# Changing a minibinder against a streptococcal DUF1934 protein

The target is a DUF1934 domain-containing protein from Streptococcus.

Target sequence: MKLQLTNHIRFGDETEIIQEIHDCEWREKGGYQYLIYQNTDKEKVVIKYNETELTMSRFSNPQSIMKFFAGKKVLIALPTPMGVQQFLTDTSHYHLDCSCQKLDLHYHLLQAQTEMLFASYHLELSWD

Starting binder sequence: GWRIASFIAGKMSKEEAEETVEELKERAKELKEKEGDPKLEFKVSLEYDEDKNAAIAVLFRRR

Backbone model:
């Protein structure tokens, strides 16, 4: 099974498109679905999702966990080169198409204390 | 494409925000010297919000 991730990223006036294709494993447990793959740095990544939420866990040192709920702000803590920093994910669009095996996720990443916009993302997942 | 190498964010005056830009430029010089890769490029961006007295300054890198 192949997972394609396409992420359209905007930092201020800069835009970037990142595309990744990985071999992945698909599983279902307890009302959630899972996509499991190894990234380019050889780290295990687990994407846990359903119709309204998605959690991306990267098994790095320290571990990175990003959490999204449709239409809600979620506090997360991310490792950065300058240590662990707090952000909010503010998810404006979340669409799961199970029959097509696609998921679209649009969110802002906000600095937690000020809620200033750090970056905007359109993440598209496709697996088959 | 551009990747984030470092950033400074939080409540600050505009003058403090401009100082953080200079700090990130110094950081870029240190990283460029340390890695020694002539294709390595850096840039600094600054977003300042007057209503919040807050800023985000980002050091970007690419090869």
């Amino acid at each position: 099974m192949k997972l394609q991730l396409t992420n359209h990223i905007r930092f201020g006036d800069e835009t970037e498109i990142i595309q990744e294709i990985h071999d992945c494993e698909w599983r279902e447990k307890g009302g959630y679905q899972y996509l499991i793959y190894q990234n380019t740095d050889k780290e295990k990544v687990v994407i846990k999702y359903n119709e309204t939420e998605l959690t991306m866990s990267r098994f790095s040192n320290p571990q990175s966990i990003m959490k999204f709920f449709a239409g809600k702000k979620v506090l997360i803590a991310l490792p950065t080169p300058m240590g662990v920093q707090q952000f909010l994910t503010d998810t404006s669009h979340y669409h799961l198409d199970c029959s097509c095996q696609k998921l679209d996720l649009h969110y802002h990443l906000l600095q937690a204390q000020t809620e200033m916009l750090f970056a905007s993302y359109h993440l598209e997942l496709s697996w088959d | 494409g551009w990747r984030i190498a470092s950033f400074i964010a939080g409540k600050m005056s505009k003058e403090e925000a401009e100082e953080t830009v200079e700090e990130l430029k110094e950081r870029a010089k240190e990283l460029k010297e340390k890695e020694g890769d002539p294709k390595l490029e850096f840039k600094v961006s600054l977003e300042y919000d007057e209503d919040k007295n807050a800023a985000i300054a980002v050091l970007f890198r690419r090869r």

All structures and effects on binding described here are computed predictions, not measurements.

## S6→Y

The change S6→Y, in the binder's first strand, leaves the modelled interface about as good as before. Tyrosine packs against the target's M82, which serine only grazes. The binder also shifts: its R3 gains salt bridges to the target's D41 and E43, while its I4, K43 and E47 lose packing. These effects may cancel, and the starting design remains the parent.

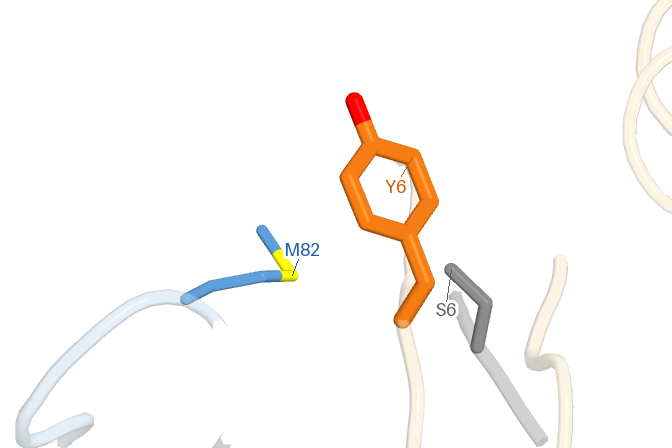
S6→Y beside the target's M82, with the old side chain gray, the new one orange and target residues blue. Throughout, dashed lines are the polar contacts of just the one model drawn; a bond that most other predictions lack is treated as absent in the text.

## A9→H and I56→Y

Together, A9→H and I56→Y are disfavored by the calculation, which finds no reliable binding pose. In the parent, A9 rests on the target's Q111, and I56, in the third strand, on its M116 and F118. Either ring could crowd this patch. Neither change is kept.

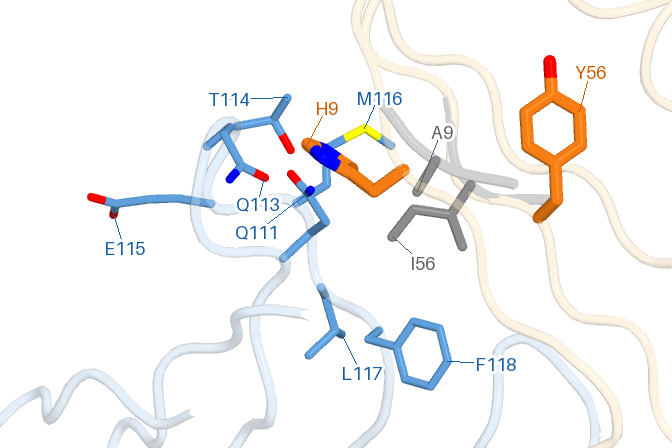
I56→Y and A9→H laid onto the parent's pose, near target residues Q111, M116 and F118.

## R3→Y and A55→L

Combining R3→Y with A55→L is expected to hurt, and the binder's placement becomes uncertain. Both strand residues contribute little in the parent: R3 has no consistent partner, and A55 just brushes the target's M116. The contacts do not explain the loss, and the parent stands.

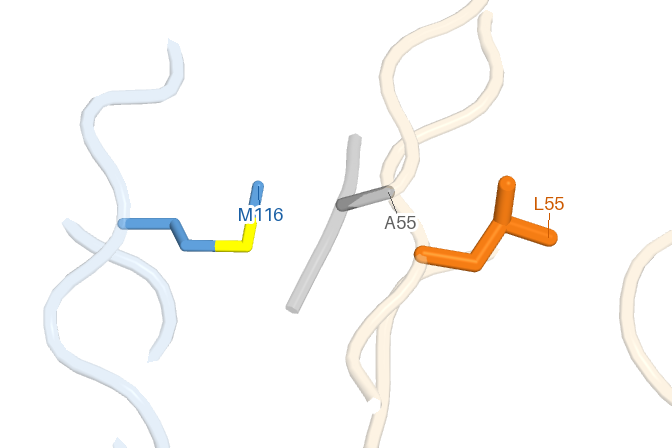
A55→L near the target's M116.

## I4→R

I4→R, in the first strand, brings a predicted loss, with no dependable pose. The parent's isoleucine lies against the target's F11 and F118. Arginine probably suits this aromatic surface poorly, since burying its charge would mean giving up water. Isoleucine stays.

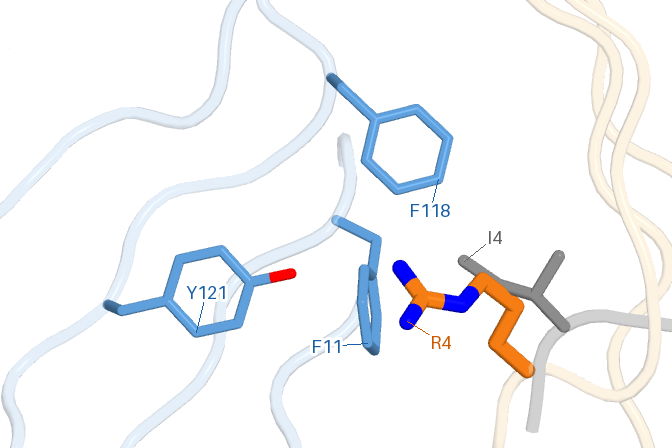
I4→R among target residues F11, F118 and Y121.

## I56→L

With I56→L, the modelled interface improves. Leucine retains the packing on the target's M116 and F118 and also reaches Q111. Elsewhere, the binder's W2 meets F11, I4 trades F11 for F87, and V58 meets F118, although D49 and A54 lose packing. Leucine is the same size as isoleucine but branches farther from the backbone, so the gain likely comes from shape. This design becomes the parent.

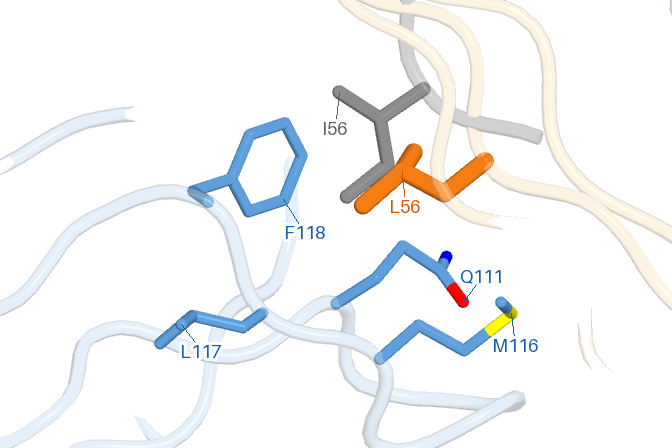
I56→L with target residues Q111, M116, L117 and F118.

## A9→S and K43→R

The calculation favors A9→S together with K43→R. Serine's hydroxyl hydrogen-bonds to the target's Q111, where alanine only packed. In the second strand, arginine preserves lysine's salt bridge to the target's E14, adds one to E16 and lies against F11, as its broad, flat charged group allows. The binder's R3 also pairs with D41, while W2 loses a backbone hydrogen bond to E16. Either change could account for the gain, and both are carried forward.

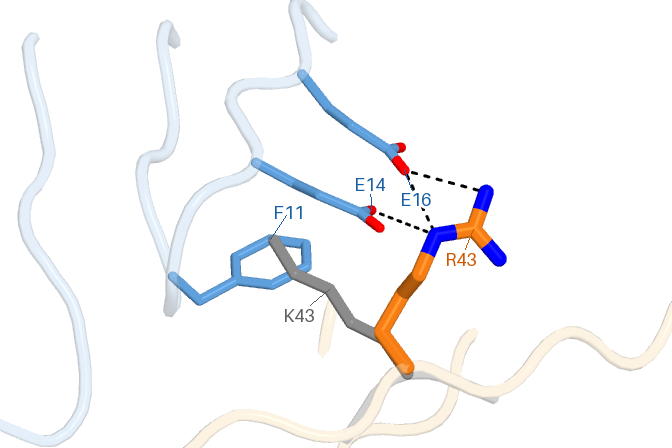
K43→R with target residues F11, E14 and E16, the old binder laid onto the new pose.

## I8→Y and S45→N

The modelled interface deteriorates with I8→Y and S45→N. Binder position 8 has no stable contact with either side chain. In the second strand, S45 packs on the target's F11, whereas asparagine only skims F11, G12 and F118. The amide may fit less snugly, though an indirect effect of tyrosine is also possible. Both changes are dropped.

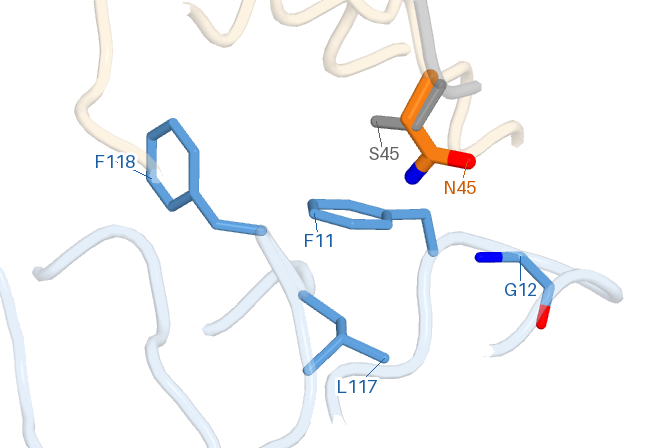
S45→N near target residues F11, G12 and F118.

## A54→Y and F60→Y

A54→Y and F60→Y, both in the third strand, give a large predicted loss. Position 54 makes only glancing contact with the target's M116 before and after. F60 packs on the target's F11 and A119, but Y60 lies against P81 in a shifted pose, and the binder's W2 and F7 lose packing. An added hydroxyl may be unwelcome in the nonpolar site of F60, although the pair does not isolate it. The parent is retained.

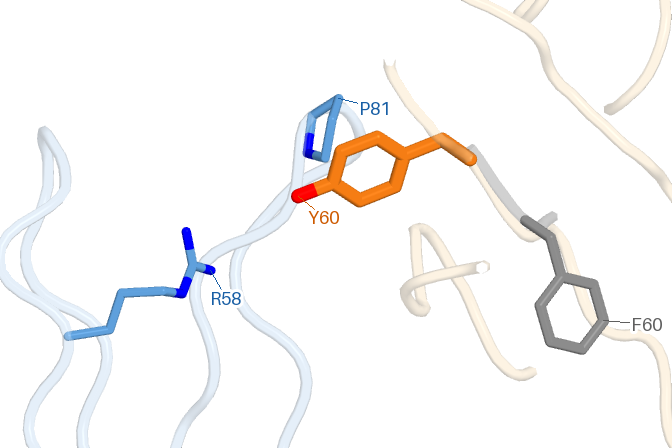
F60→Y with target residues R58 and P81, the old binder laid onto the new pose.

## W2→I and I4→F

Pairing W2→I with I4→F is strongly disfavored. In the binder's N-terminal loop, isoleucine still packs on the target's F11 and E16 but cannot supply tryptophan's hydrogen bond to E16. Phenylalanine at position 4 keeps F87 and F118 and adds T80, while the binder's E47 loses L117. The larger ring may disturb the fit despite touching more of the target. Neither change is adopted.

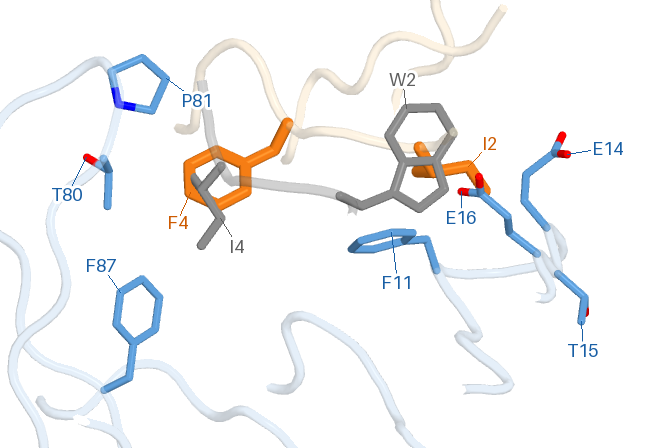
I4→F and W2→I near target residues F11, E16, T80 and F87.

## Y48→L and L56→I

Y48→L with L56→I is expected to hurt badly, leaving no trustworthy pose. The parent's Y48, in the second strand, hardly reaches the target's M116, while L56 covers Q111, M116 and F118. Restoring isoleucine presumably undoes the earlier gain. The starting design holds a pose with I56, however, so losing Y48 may matter too. The parent stays.

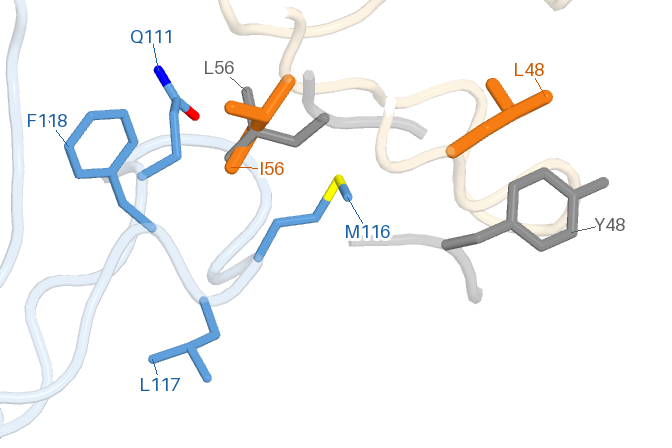
L56→I and Y48→L near target residues Q111, M116 and F118.

## W2→I and S6→Y

W2→I with S6→Y makes little predicted difference. Isoleucine gives up the hydrogen bond to the target's E16 but packs on I9, F11, E16 and I18, and tyrosine again covers M82. Because I2 is tolerated here, I4→F looks the likelier cause of their earlier joint loss. The parent is unchanged.

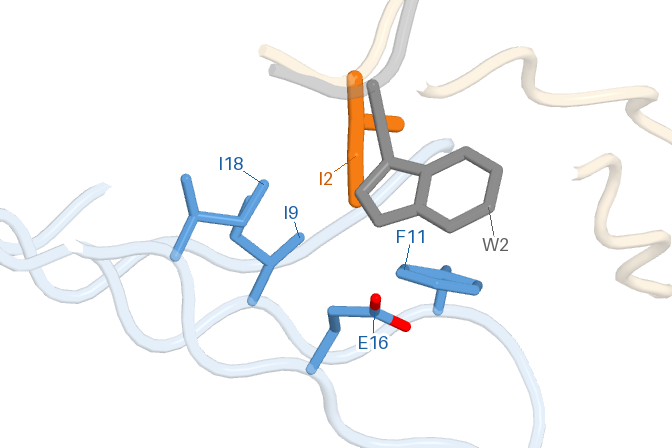
W2→I with target residues I9, F11, E16 and I18.

## S6→Y and A54→Y

The combination of S6→Y and A54→Y is expected to help. Y6 packs on the target's M82, and Y54 extends to T114 and M116, where alanine scarcely reaches. Aromatic rings are good partners for these methionines in the target's loops. The earlier neutral results with Y6 hint that Y54 matters more, but it is never tested alone. Its success here also casts suspicion on F60→Y, its previous companion. Both tyrosines enter the parent.

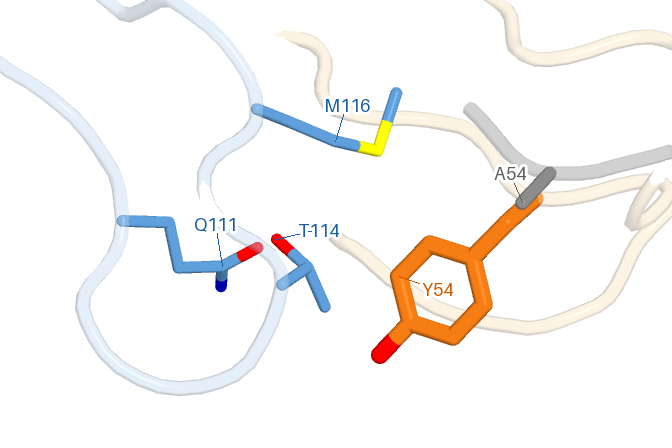
A54→Y with target residues Q111, T114 and M116.

## W2→Y

W2→Y yields a predicted gain. Like tryptophan, tyrosine packs on the target's F11, E16 and I18, and it also makes a hydrogen bond to E16 that W2 lacks in the current parent. A ring tipped with a hydroxyl plausibly suits this mix of nonpolar and acidic neighbors. Y2 is carried forward.

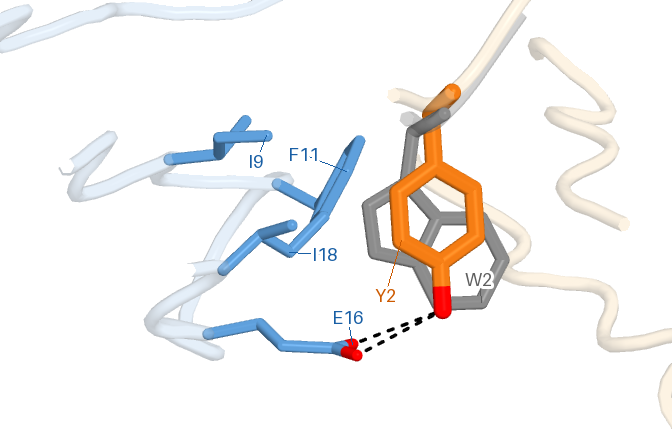
W2→Y with target residues I9, F11, E16 and I18.

## F60→L

Under F60→L, the modelled interface deteriorates sharply. Phenylalanine spans the target's F11, F118 and A119, whereas leucine holds only F11, and the binder's Y2 loses its own contact with that residue. A new salt bridge from binder R62 to E16 does not compensate. Hydrophobicity alone seems insufficient here without the ring's reach and flat face. F60 stays.

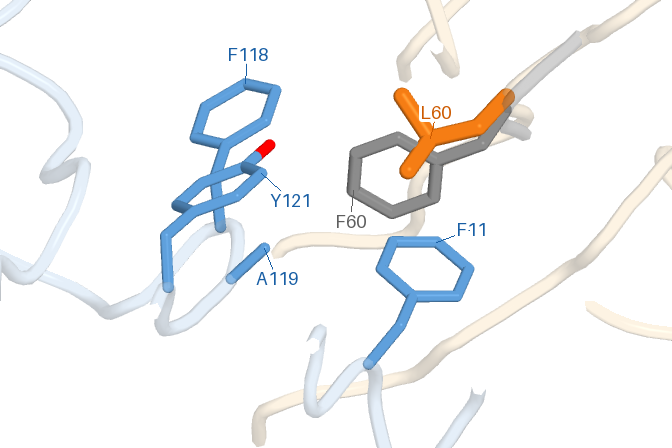
F60→L with target residues F11, F118, A119 and Y121.

## Y6→L

The calculation is essentially indifferent to Y6→L. Leucine packs on the target's M82 just as tyrosine does, suggesting that this contact needs neither a ring nor a hydroxyl. The parent keeps Y6.

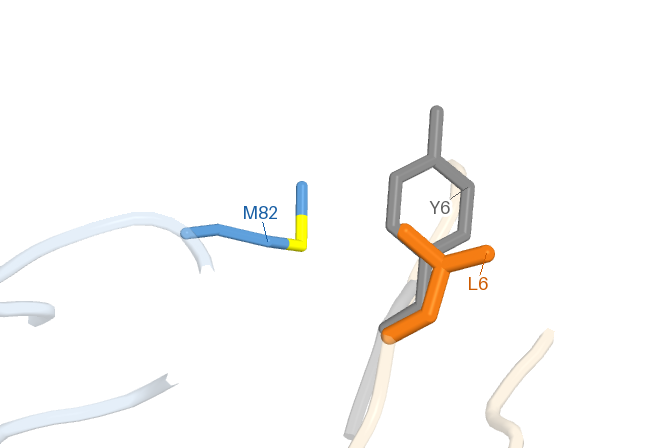
Y6→L beside the target's M82.

## I4→V and E41→R

A large predicted loss follows I4→V with E41→R, and no convincing pose emerges. The parent's I4 packs on the target's F87 and F118, and the shorter valine may underfill that space. The binder's E41, in the second strand, has no lasting target contact, but reversing its charge could act indirectly. Both changes are discarded.

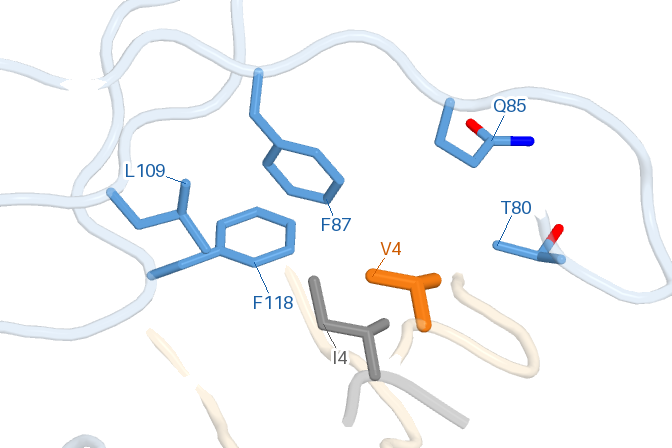
I4→V near target residues F87, L109 and F118.

## Y2→K and F60→L

Y2→K with F60→L is heavily disfavored, and the pose cannot be assigned with confidence. The changes remove the binder rings that flank the target's F11, one also contacting E16 and I18, the other F118 and A119. Since F60→L alone already causes a large predicted loss, this design says little about lysine. The parent holds.

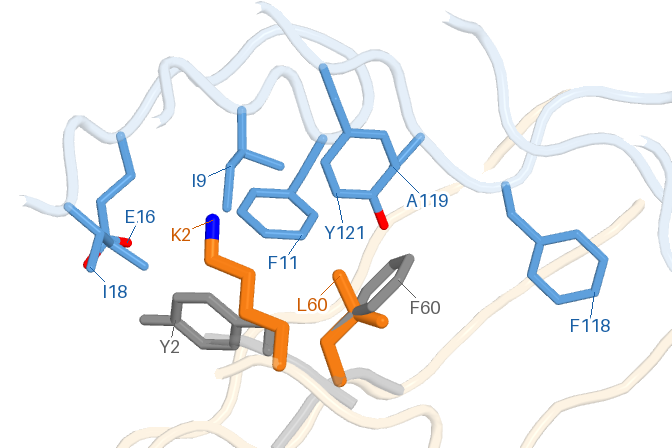
Y2→K and F60→L laid onto the parent's pose, near target residues F11, E16, F118 and A119.

## G1→D

G1→D, at the binder's N-terminus, is predicted to be roughly neutral. Glycine makes a backbone hydrogen bond to the target's E20, while aspartate only brushes I18 and E20. This peripheral bond apparently matters little, and the parent keeps glycine.

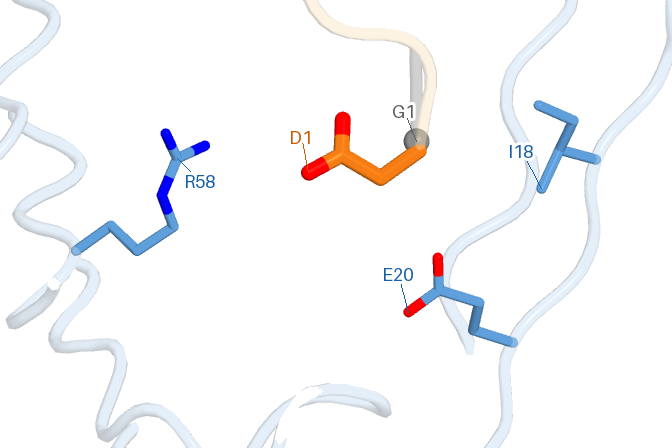
G1→D near target residues I18, E20 and R58.

## E41→H and F60→W

With E41→H and F60→W, the modelled interface deteriorates greatly and has no credible pose. The binder's E41 has no regular partner in the parent, while F60 fits against the target's F11, F118 and A119. Tryptophan may be too bulky there, although histidine's part cannot be separated. Neither change is kept.

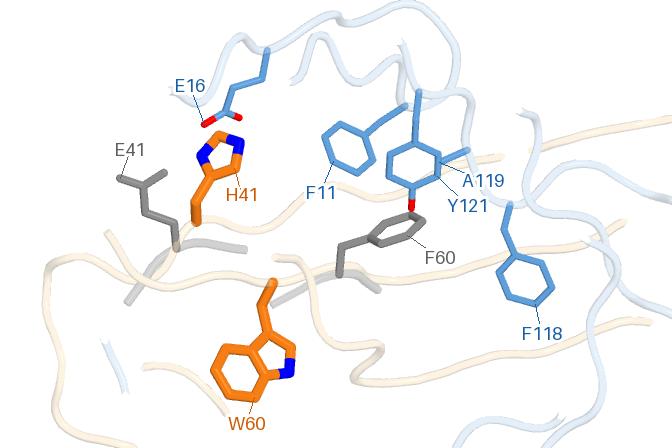
F60→W and E41→H laid onto the parent's pose, near target residues F11, F118 and A119.

## The final design

The best design carries W2→Y, S6→Y, A9→S, K43→R, A54→Y and I56→L. The calculation favors it far above the start and is confident of its interface.

Final binder sequence: GYRIAYFISGKMSKEEAEETVEELKERAKELKEKEGDPKLEFRVSLEYDEDKNYALAVLFRRR

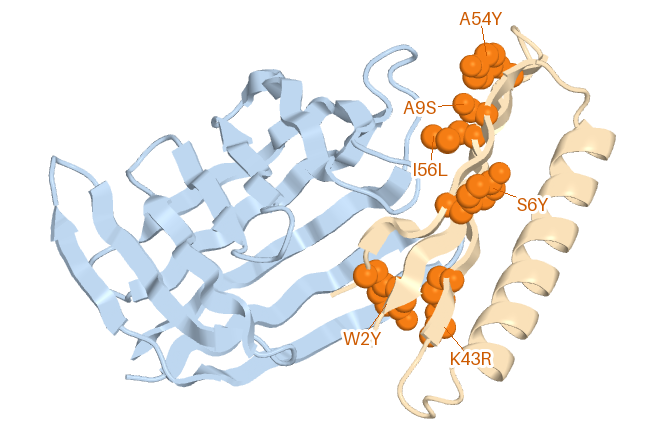
The final complex, with the target pale blue, the binder pale orange and side chains that differ from the start as orange spheres.

## What the target wants

The predictions favor a binder sheet that closely fits the target's nonpolar patch of F11, F87, M116 and F118. The preferred binder residues are isoleucine at 4, against F87 and F118; leucine at 56, against Q111, M116 and F118; and phenylalanine at 60, against F11, F118 and A119. F7 and V58 also cover F118, though neither is varied.

Around this center, the predictions favor tyrosine at binder position 2, where it packs and hydrogen-bonds to the target's E16. Tyrosine at 54 covers T114 and M116, and tyrosine or leucine serves at 6, beside M82. Serine at 9 and arginine at 43, favored as a pair, provide polar partners for Q111 and E16, while the binder's R3 and R63 meet the acidic D41.

The clearest things to avoid are a charged arginine at binder position 4 and a smaller leucine at 60. Other replacements at those positions, and isoleucine or tyrosine at 56, are disfavored in the combinations tried. At the center of this interface, the predictions reward the shape of a side chain more than added bulk.